Side-chain changes in a nanobody modelled against a branched-chain amino acid transport system permease protein

The target was a protein from Actinomycetes annotated as a branched-chain amino acid transport system permease, and the sequence used may be just one domain of it. The site comprised two helical stretches, an acidic loop and a neighbouring strand. The binder was a nanobody (VHH) of 124 residues. All structures and all statements about binding here come from computation, not from experiment.

Target sequence: MAANEDRLVDKQLQVYEDWSAKHRRMIRSLITDELIEEHCKRPLGQHSDDLERVLQYFRRQPQAGKYIGVMTRPWAEYRIGVLSGVRGQPAKILDDETFPTEEAVLHGIFLRRVRDLKGE

Starting nanobody: QVQLQESGGGLVQAGGSLRLSCAASGRIFSLYAFGWFRQAPGKEREFVAAISWSGATRYDADSVKGRFAISRDNAKNTVYLQMNSLKPEDTAVYYCAAGLVSPSYGKPELYDYWGQGTQVTVSS

Co-folded model of the target and the binder:
Amino acid sequence: MAANEDRLVDKQLQVYEDWSAKHRRMIRSLITDELIEEHCKRPLGQHSDDLERVLQYFRRQPQAGKYIGVMTRPWAEYRIGVLSGVRGQPAKILDDETFPTEEAVLHGIFLRRVRDLKGE
Amino acid sequence: QVQLQESGGGLVQAGGSLRLSCAASGRIFSLYAFGWFRQAPGKEREFVAAISWSGATRYDADSVKGRFAISRDNAKNTVYLQMNSLKPEDTAVYYCAAGLVSPSYGKPELYDYWGQGTQVTVSS
Repeated sequence: MAANEDRLVDKQLQVYEDWSAKHRRMIRSLITDELIEEHCKRPLGQHSDDLERVLQYFRRQPQAGKYIGVMTRPWAEYRIGVLSGVRGQPAKILDDETFPTEEAVLHGIFLRRVRDLKGE
Repeated sequence: QVQLQESGGGLVQAGGSLRLSCAASGRIFSLYAFGWFRQAPGKEREFVAAISWSGATRYDADSVKGRFAISRDNAKNTVYLQMNSLKPEDTAVYYCAAGLVSPSYGKPELYDYWGQGTQVTVSS
């Protein structure tokens, strides 16, 4: 019956939402000052298992609102951009903060993701 | 946890200079952005200056007009606010704040840790 199918869909959505919330809390629990220091020192390259789990979680988030590094002067200036999620639309520059290297902007993005995660 | 202690405030004549210090205790000072805010009696707390973990700086252009400089010394776990050409309207309690933020553009809610403040009084 249609009413039973609607309840089953509602239950499946509730289970997905519960799992998503539990997963987010687990990722948040991995983020310590030591983990943040690890990323600061080595934003690229080999990471600990915990840092890699956090980074993979961030990579799997939806494209809309995703932070990316944007080279605004070749090899000299990077800024944080935000993806619209619409194919073909360029990223919008988030603010006037600049970074001298790719590693620096990657760490800046990581910090914004951490702050967003803690605020959810 | 980060604990912040301001110092260097006091009484100074207009046109003079002061350097405020903010000593931070905590293991990972270099990961934090720091800001200076001030609050005069009967007024709201206002942004003065901030410095990011990477050393990028921001100032409230209207209030400081190139007179103040923020800096950090990661080896000493200390943030400084050099204040030059002081005016009576600079009189306030100055607060140091810290947070895991990329860049501070003057929103106090982005800072997680606050000092108790140091009084700066500029006489005419």

Residues were numbered sequentially along each chain, not by an antibody scheme. On the target, one helical stretch carried D33, I36, E37 and C40, the other carried A104, H107, G108, L111, R112 and R115, the loop ran from D95 to P100, and the strand supplied I80.

In the starting model, binder I28 in CDR1 lay against target D33 and E37, and binder L31 against I36, E37 and C40. In CDR2, W53 rested on target F99, A104, H107 and L111, while R58 formed a salt bridge with D96. In CDR3, L100 touched target I36, and S102 hydrogen-bonded to E97 and, through a backbone bond, to R112. A script chose the changes, making each variant from the running best, which was initially the starting nanobody.

For S54T+A56Y, the predicted change in binding was a large increase. Neither original CDR2 residue had made a lasting contact. T54 now rested on target P100, while Y56 lay along D96 and E97 and hydrogen-bonded to both the side chain and the backbone of D96. Binder W53 also reached target C40. The larger residues probably filled unused space beside the acidic loop, where tyrosine could offer both a ring and a hydrogen-bond donor. Both changes were carried forward.

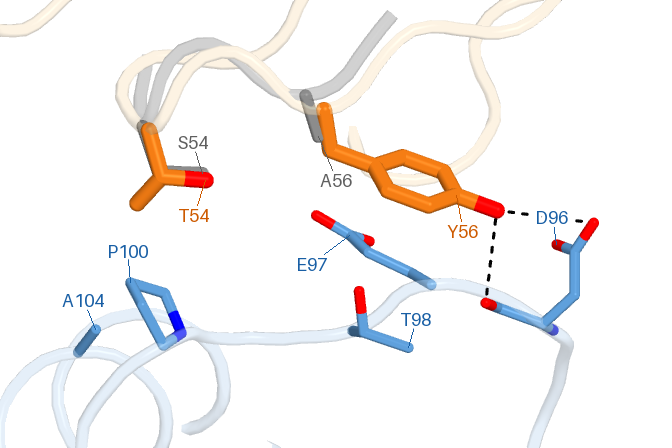
S54T+A56Y near target D96, E97, T98, P100 and A104, with old side chains in gray, new ones in orange and target residues in blue. Here and below, any dashes link polar atoms that lie close in one sampled model; a bond that most other predictions lack is treated as absent in the text.

After L31M+L100D, the binder was predicted to hold the target more loosely than the running best did. M31 kept the leucine's contacts with target E37 and C40 and added I36. D100, however, gave up the nonpolar contact with I36 and brought a negative charge close to target D33. Repulsion was a plausible cause, although the changes were not tested separately.

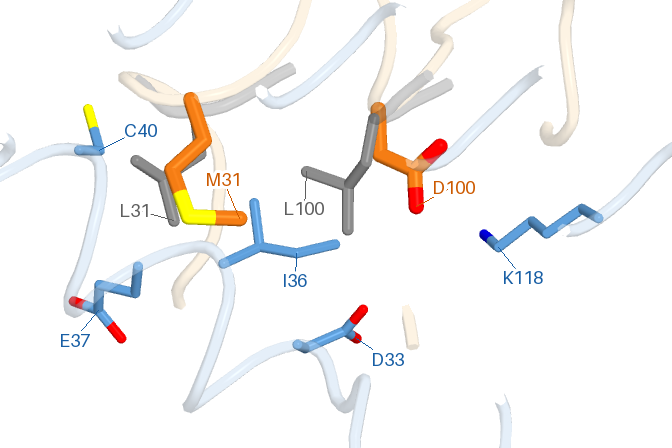
L31M+L100D with target D33, I36, E37, C40 and K118.

Judged against the running best, W53V+V101F conferred diminished predicted binding. W53 had spanned target C40, A104, H107 and L111, whereas V53 made no consistent contact. F101 retained the valine's contact with target R115 and added V114. That addition apparently could not replace the broad surface of the tryptophan.

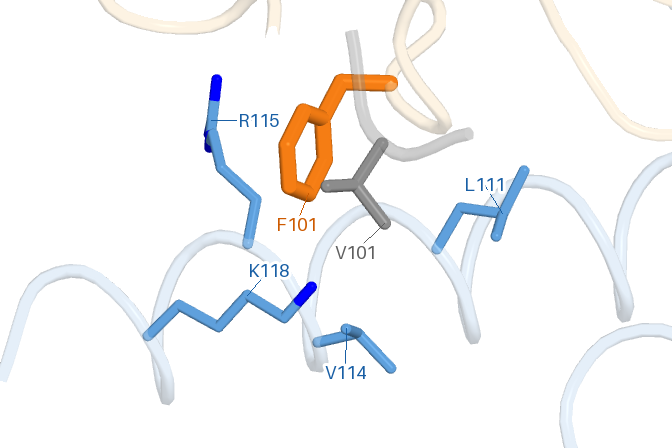
V101F with target L111, V114, R115 and K118.

In comparison to the running best, the binder carrying W53A+Y56I showed a large loss of predicted affinity. The complex could not be modelled with confidence, so no new contacts could be assigned. Alanine lacked the ring that had bridged the target's helices, and isoleucine lacked the hydroxyl that had bonded to target D96. Either loss could have contributed.

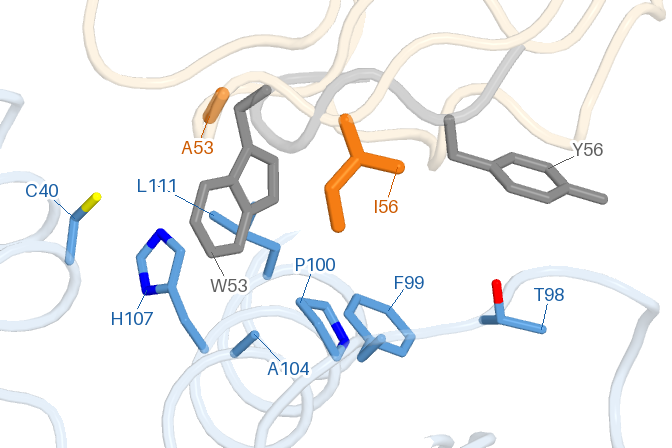
W53A+Y56I with target C40, T98, F99, P100, A104, H107 and L111.

For W53E+L100Y, the computed change in binding was a large decrease. Again, no reliable arrangement of the complex emerged. Glutamate would have brought a charge to the largely nonpolar patch that W53 had covered, and tyrosine may have been too bulky for the leucine's place beside target I36. Both explanations remained conjectural.

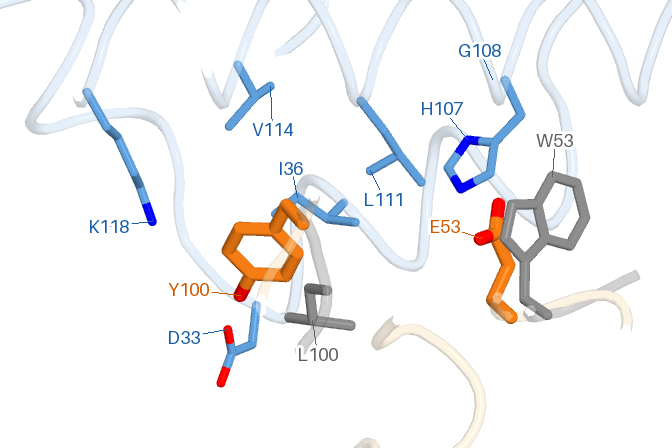
W53E+L100Y with target D33, I36, H107, G108, L111, V114 and K118.

After Y32T+Y105F, the modelled binder gripped the target less tightly than the running best did. Binder Y32 had hydrogen-bonded to target D33, and binder Y105 had both touched and hydrogen-bonded to E97. Neither replacement kept a stable contact, probably because threonine was too short and phenylalanine had no hydroxyl. Binder L100 also left target I36, and binder L110 left R115.

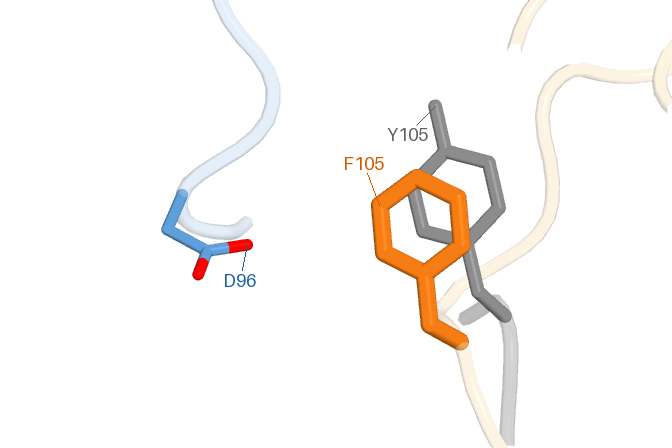
Y105F near target D96, with the old binder superimposed on the new pose.

Judged against the running best, P103G conferred greatly improved predicted binding. The proline had leaned on target R112, whereas the glycine formed a backbone hydrogen bond with E97. Neighbouring binder S102 settled against target G108 and L111, although binder I28 lost contact with D33. Unlike proline, glycine has a backbone NH and great conformational freedom, which probably let CDR3 fit more closely between the acidic loop and the helix. The change was retained, giving a running best of S54T+A56Y+P103G.

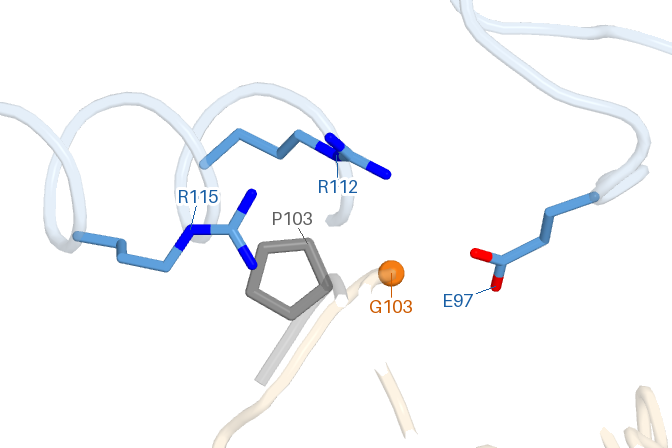
P103G with target E97, R112 and R115.

In comparison to the running best, the binder carrying Y56A showed a loss of predicted affinity. In this background the tyrosine had lain against target D96 and E97, and alanine engaged neither. Binder R58 gained a contact with E97, evidently without compensating. This lone reversion showed that Y56 contributed to the prediction in its own right.

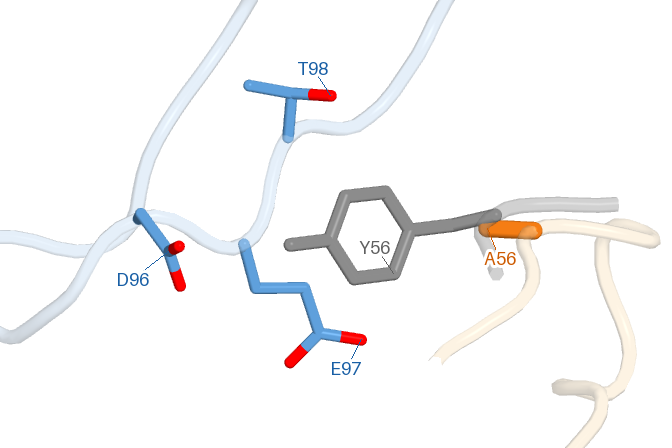
Y56A with target D96, E97 and T98.

For Y56K+S102G, the predicted change in binding was a decrease. K56 exchanged the ring's contacts with target D96 and E97 for a hydrogen bond to T98. G102 only grazed its surroundings, losing the serine's fit against target G108 and L111 and the backbone bond to R112. Elsewhere, binder R58 gained a salt bridge with E97 and binder S104 bonded to D95, but binder R27 lost its salt bridges with E34 and E37, and T54 left P100. A positive charge near the acidic loop thus appeared insufficient to offset these losses.

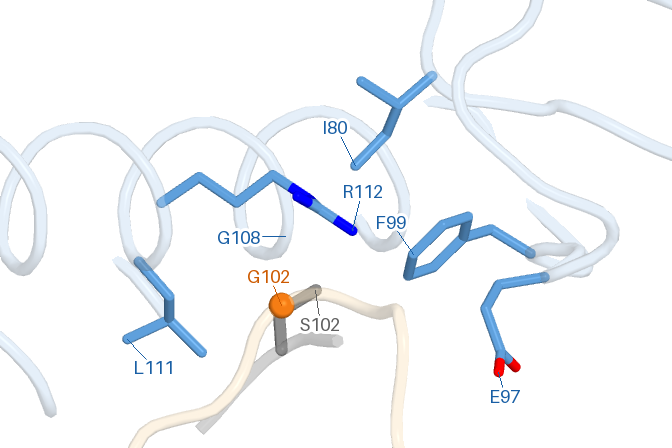
S102G with target I80, E97, F99, G108, L111 and R112.

After S102G+G103R, the binder was expected to hold the target far more loosely than the running best did. No dependable pose was obtained. The changes removed the serine side chain that had fitted against target G108 and L111 and replaced the glycine that had bonded to E97. Arginine may have crowded this spot or been repelled by target R112 and R115.

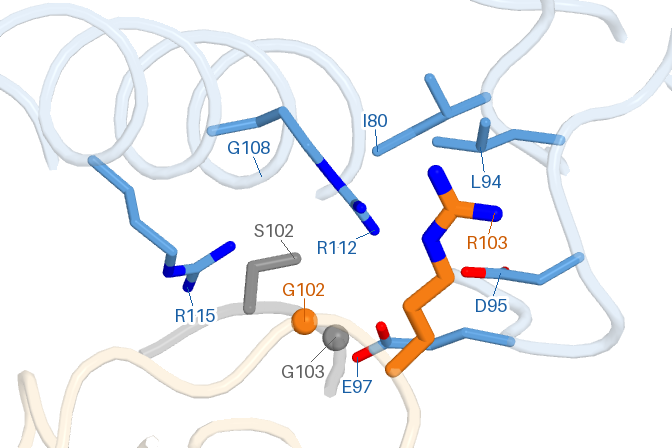
S102G+G103R with target I80, L94, D95, E97, G108, R112 and R115.

Judged against the running best, V101L+S102T conferred essentially no change in predicted binding. L101, like the valine, merely brushed target L111. T102 stayed against G108 and L111, touched R112 and hydrogen-bonded to E97, while the backbone bond moved from R112 to R115. Binder Y32 regained its bond to target D33. Threonine appeared to be a workable substitute for serine, being similarly small and hydroxyl-bearing, but the running best stood.

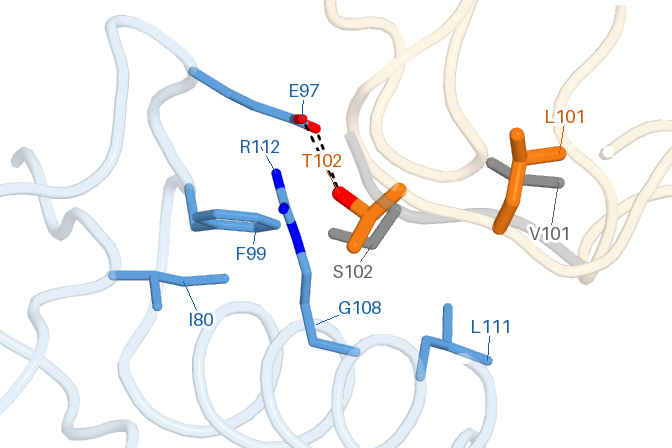
V101L+S102T with target I80, E97, F99, G108, L111 and R112.

In comparison to the running best, the binder carrying Y56I+L100V showed a large loss of computed affinity. I56 left target D96 and E97 and only skimmed T98, and binder T54 lost P100. V100 kept target I36 and added L111, and binder Y32 bonded to D33. The lost contacts pointed to CDR2 as the likelier cause, though a cost from the valine could not be excluded.

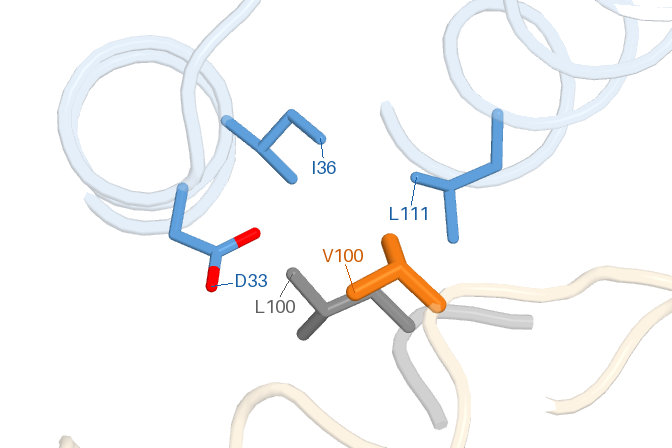
L100V with target D33, I36 and L111.

For L31I+V101I, the predicted change in binding was an increase. I31 lay against target E37 and C40, as leucine had, and I101 touched L111 as lightly as valine had. The only addition was the bond from binder Y32 to target D33, which had also appeared in variants that did not improve, so the contacts did not explain the gain. Both changes joined the running best.

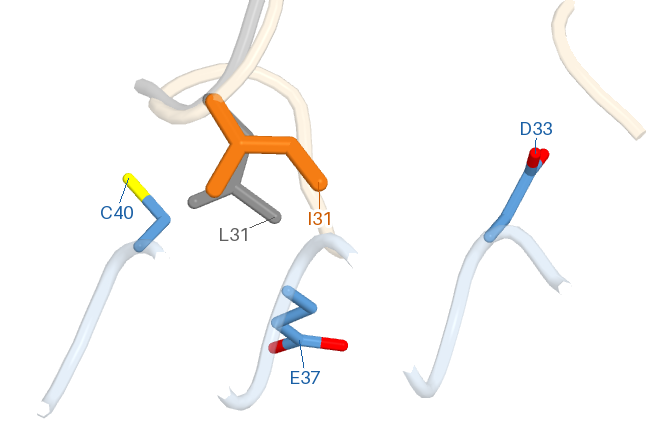
L31I with target D33, E37 and C40.

After I31L+Y56H, the binder was predicted to hold the target more loosely than the running best did. L31 kept the same partners, target E37 and C40. H56 still rested on E97 but lacked the hydrogen bonds that Y56 made to D96 in this background. The shorter ring probably could not reach, although undoing L31I may also have mattered.

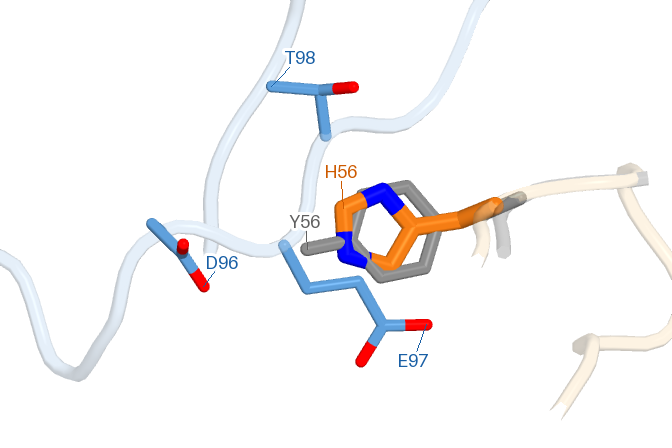
Y56H with target D96, E97 and T98.

Judged against the running best, Y105Q conferred no appreciable change in predicted binding. Glutamine lost the tyrosine's contact and hydrogen bond with target E97. Binder I28 gained D33 and E34, I31 traded C40 for D33, and W53 lost F99 and G108. The bond from Y105 therefore seemed dispensable, hinting that Y32T had mattered more in the earlier Y32T+Y105F pair. The change was not adopted.

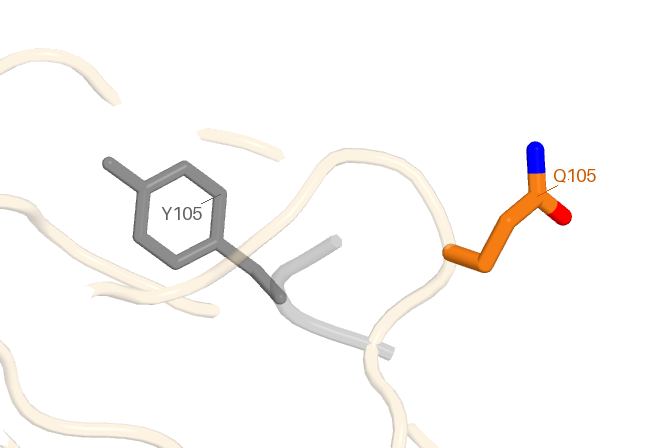
Y105Q, with the old binder superimposed on the new pose and no target residue near enough to be drawn.

The best design overall was L31I+S54T+A56Y+V101I+P103G. Its interface was modelled with confidence, and it was predicted to bind far better than the starting nanobody.

Final nanobody: QVQLQESGGGLVQAGGSLRLSCAASGRIFSIYAFGWFRQAPGKEREFVAAISWTGYTRYDADSVKGRFAISRDNAKNTVYLQMNSLKPEDTAVYYCAAGLISGSYGKPELYDYWGQGTQVTVSS

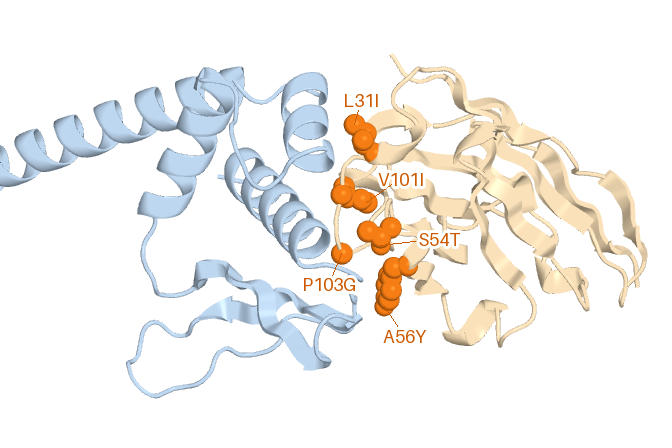
The whole final complex, with the target in pale blue, the binder in pale orange and side chains that differ from the start as orange spheres.

Taken together, the predictions favored tryptophan at binder position 53, covering target F99, H107, G108 and L111, though it was only ever replaced alongside another change. At the acidic loop they favored tyrosine at 56, supported by T54 against target P100 and R58 paired with D96. In CDR3 they favored glycine at 103, with its backbone bonded to target E97 and R115, a small hydroxyl-bearing residue at 102, and leucine at 100 against target D33 and I36. Isoleucines at 31 and 101 were favored as a pair, along with keeping Y32 beside target D33, whereas position 105 tolerated glutamine. The patterns to avoid, inferred mostly from paired changes, were small or charged residues at 53, loss of the tyrosine at 56, an acid at 100, glycine at 102, and proline or arginine at 103.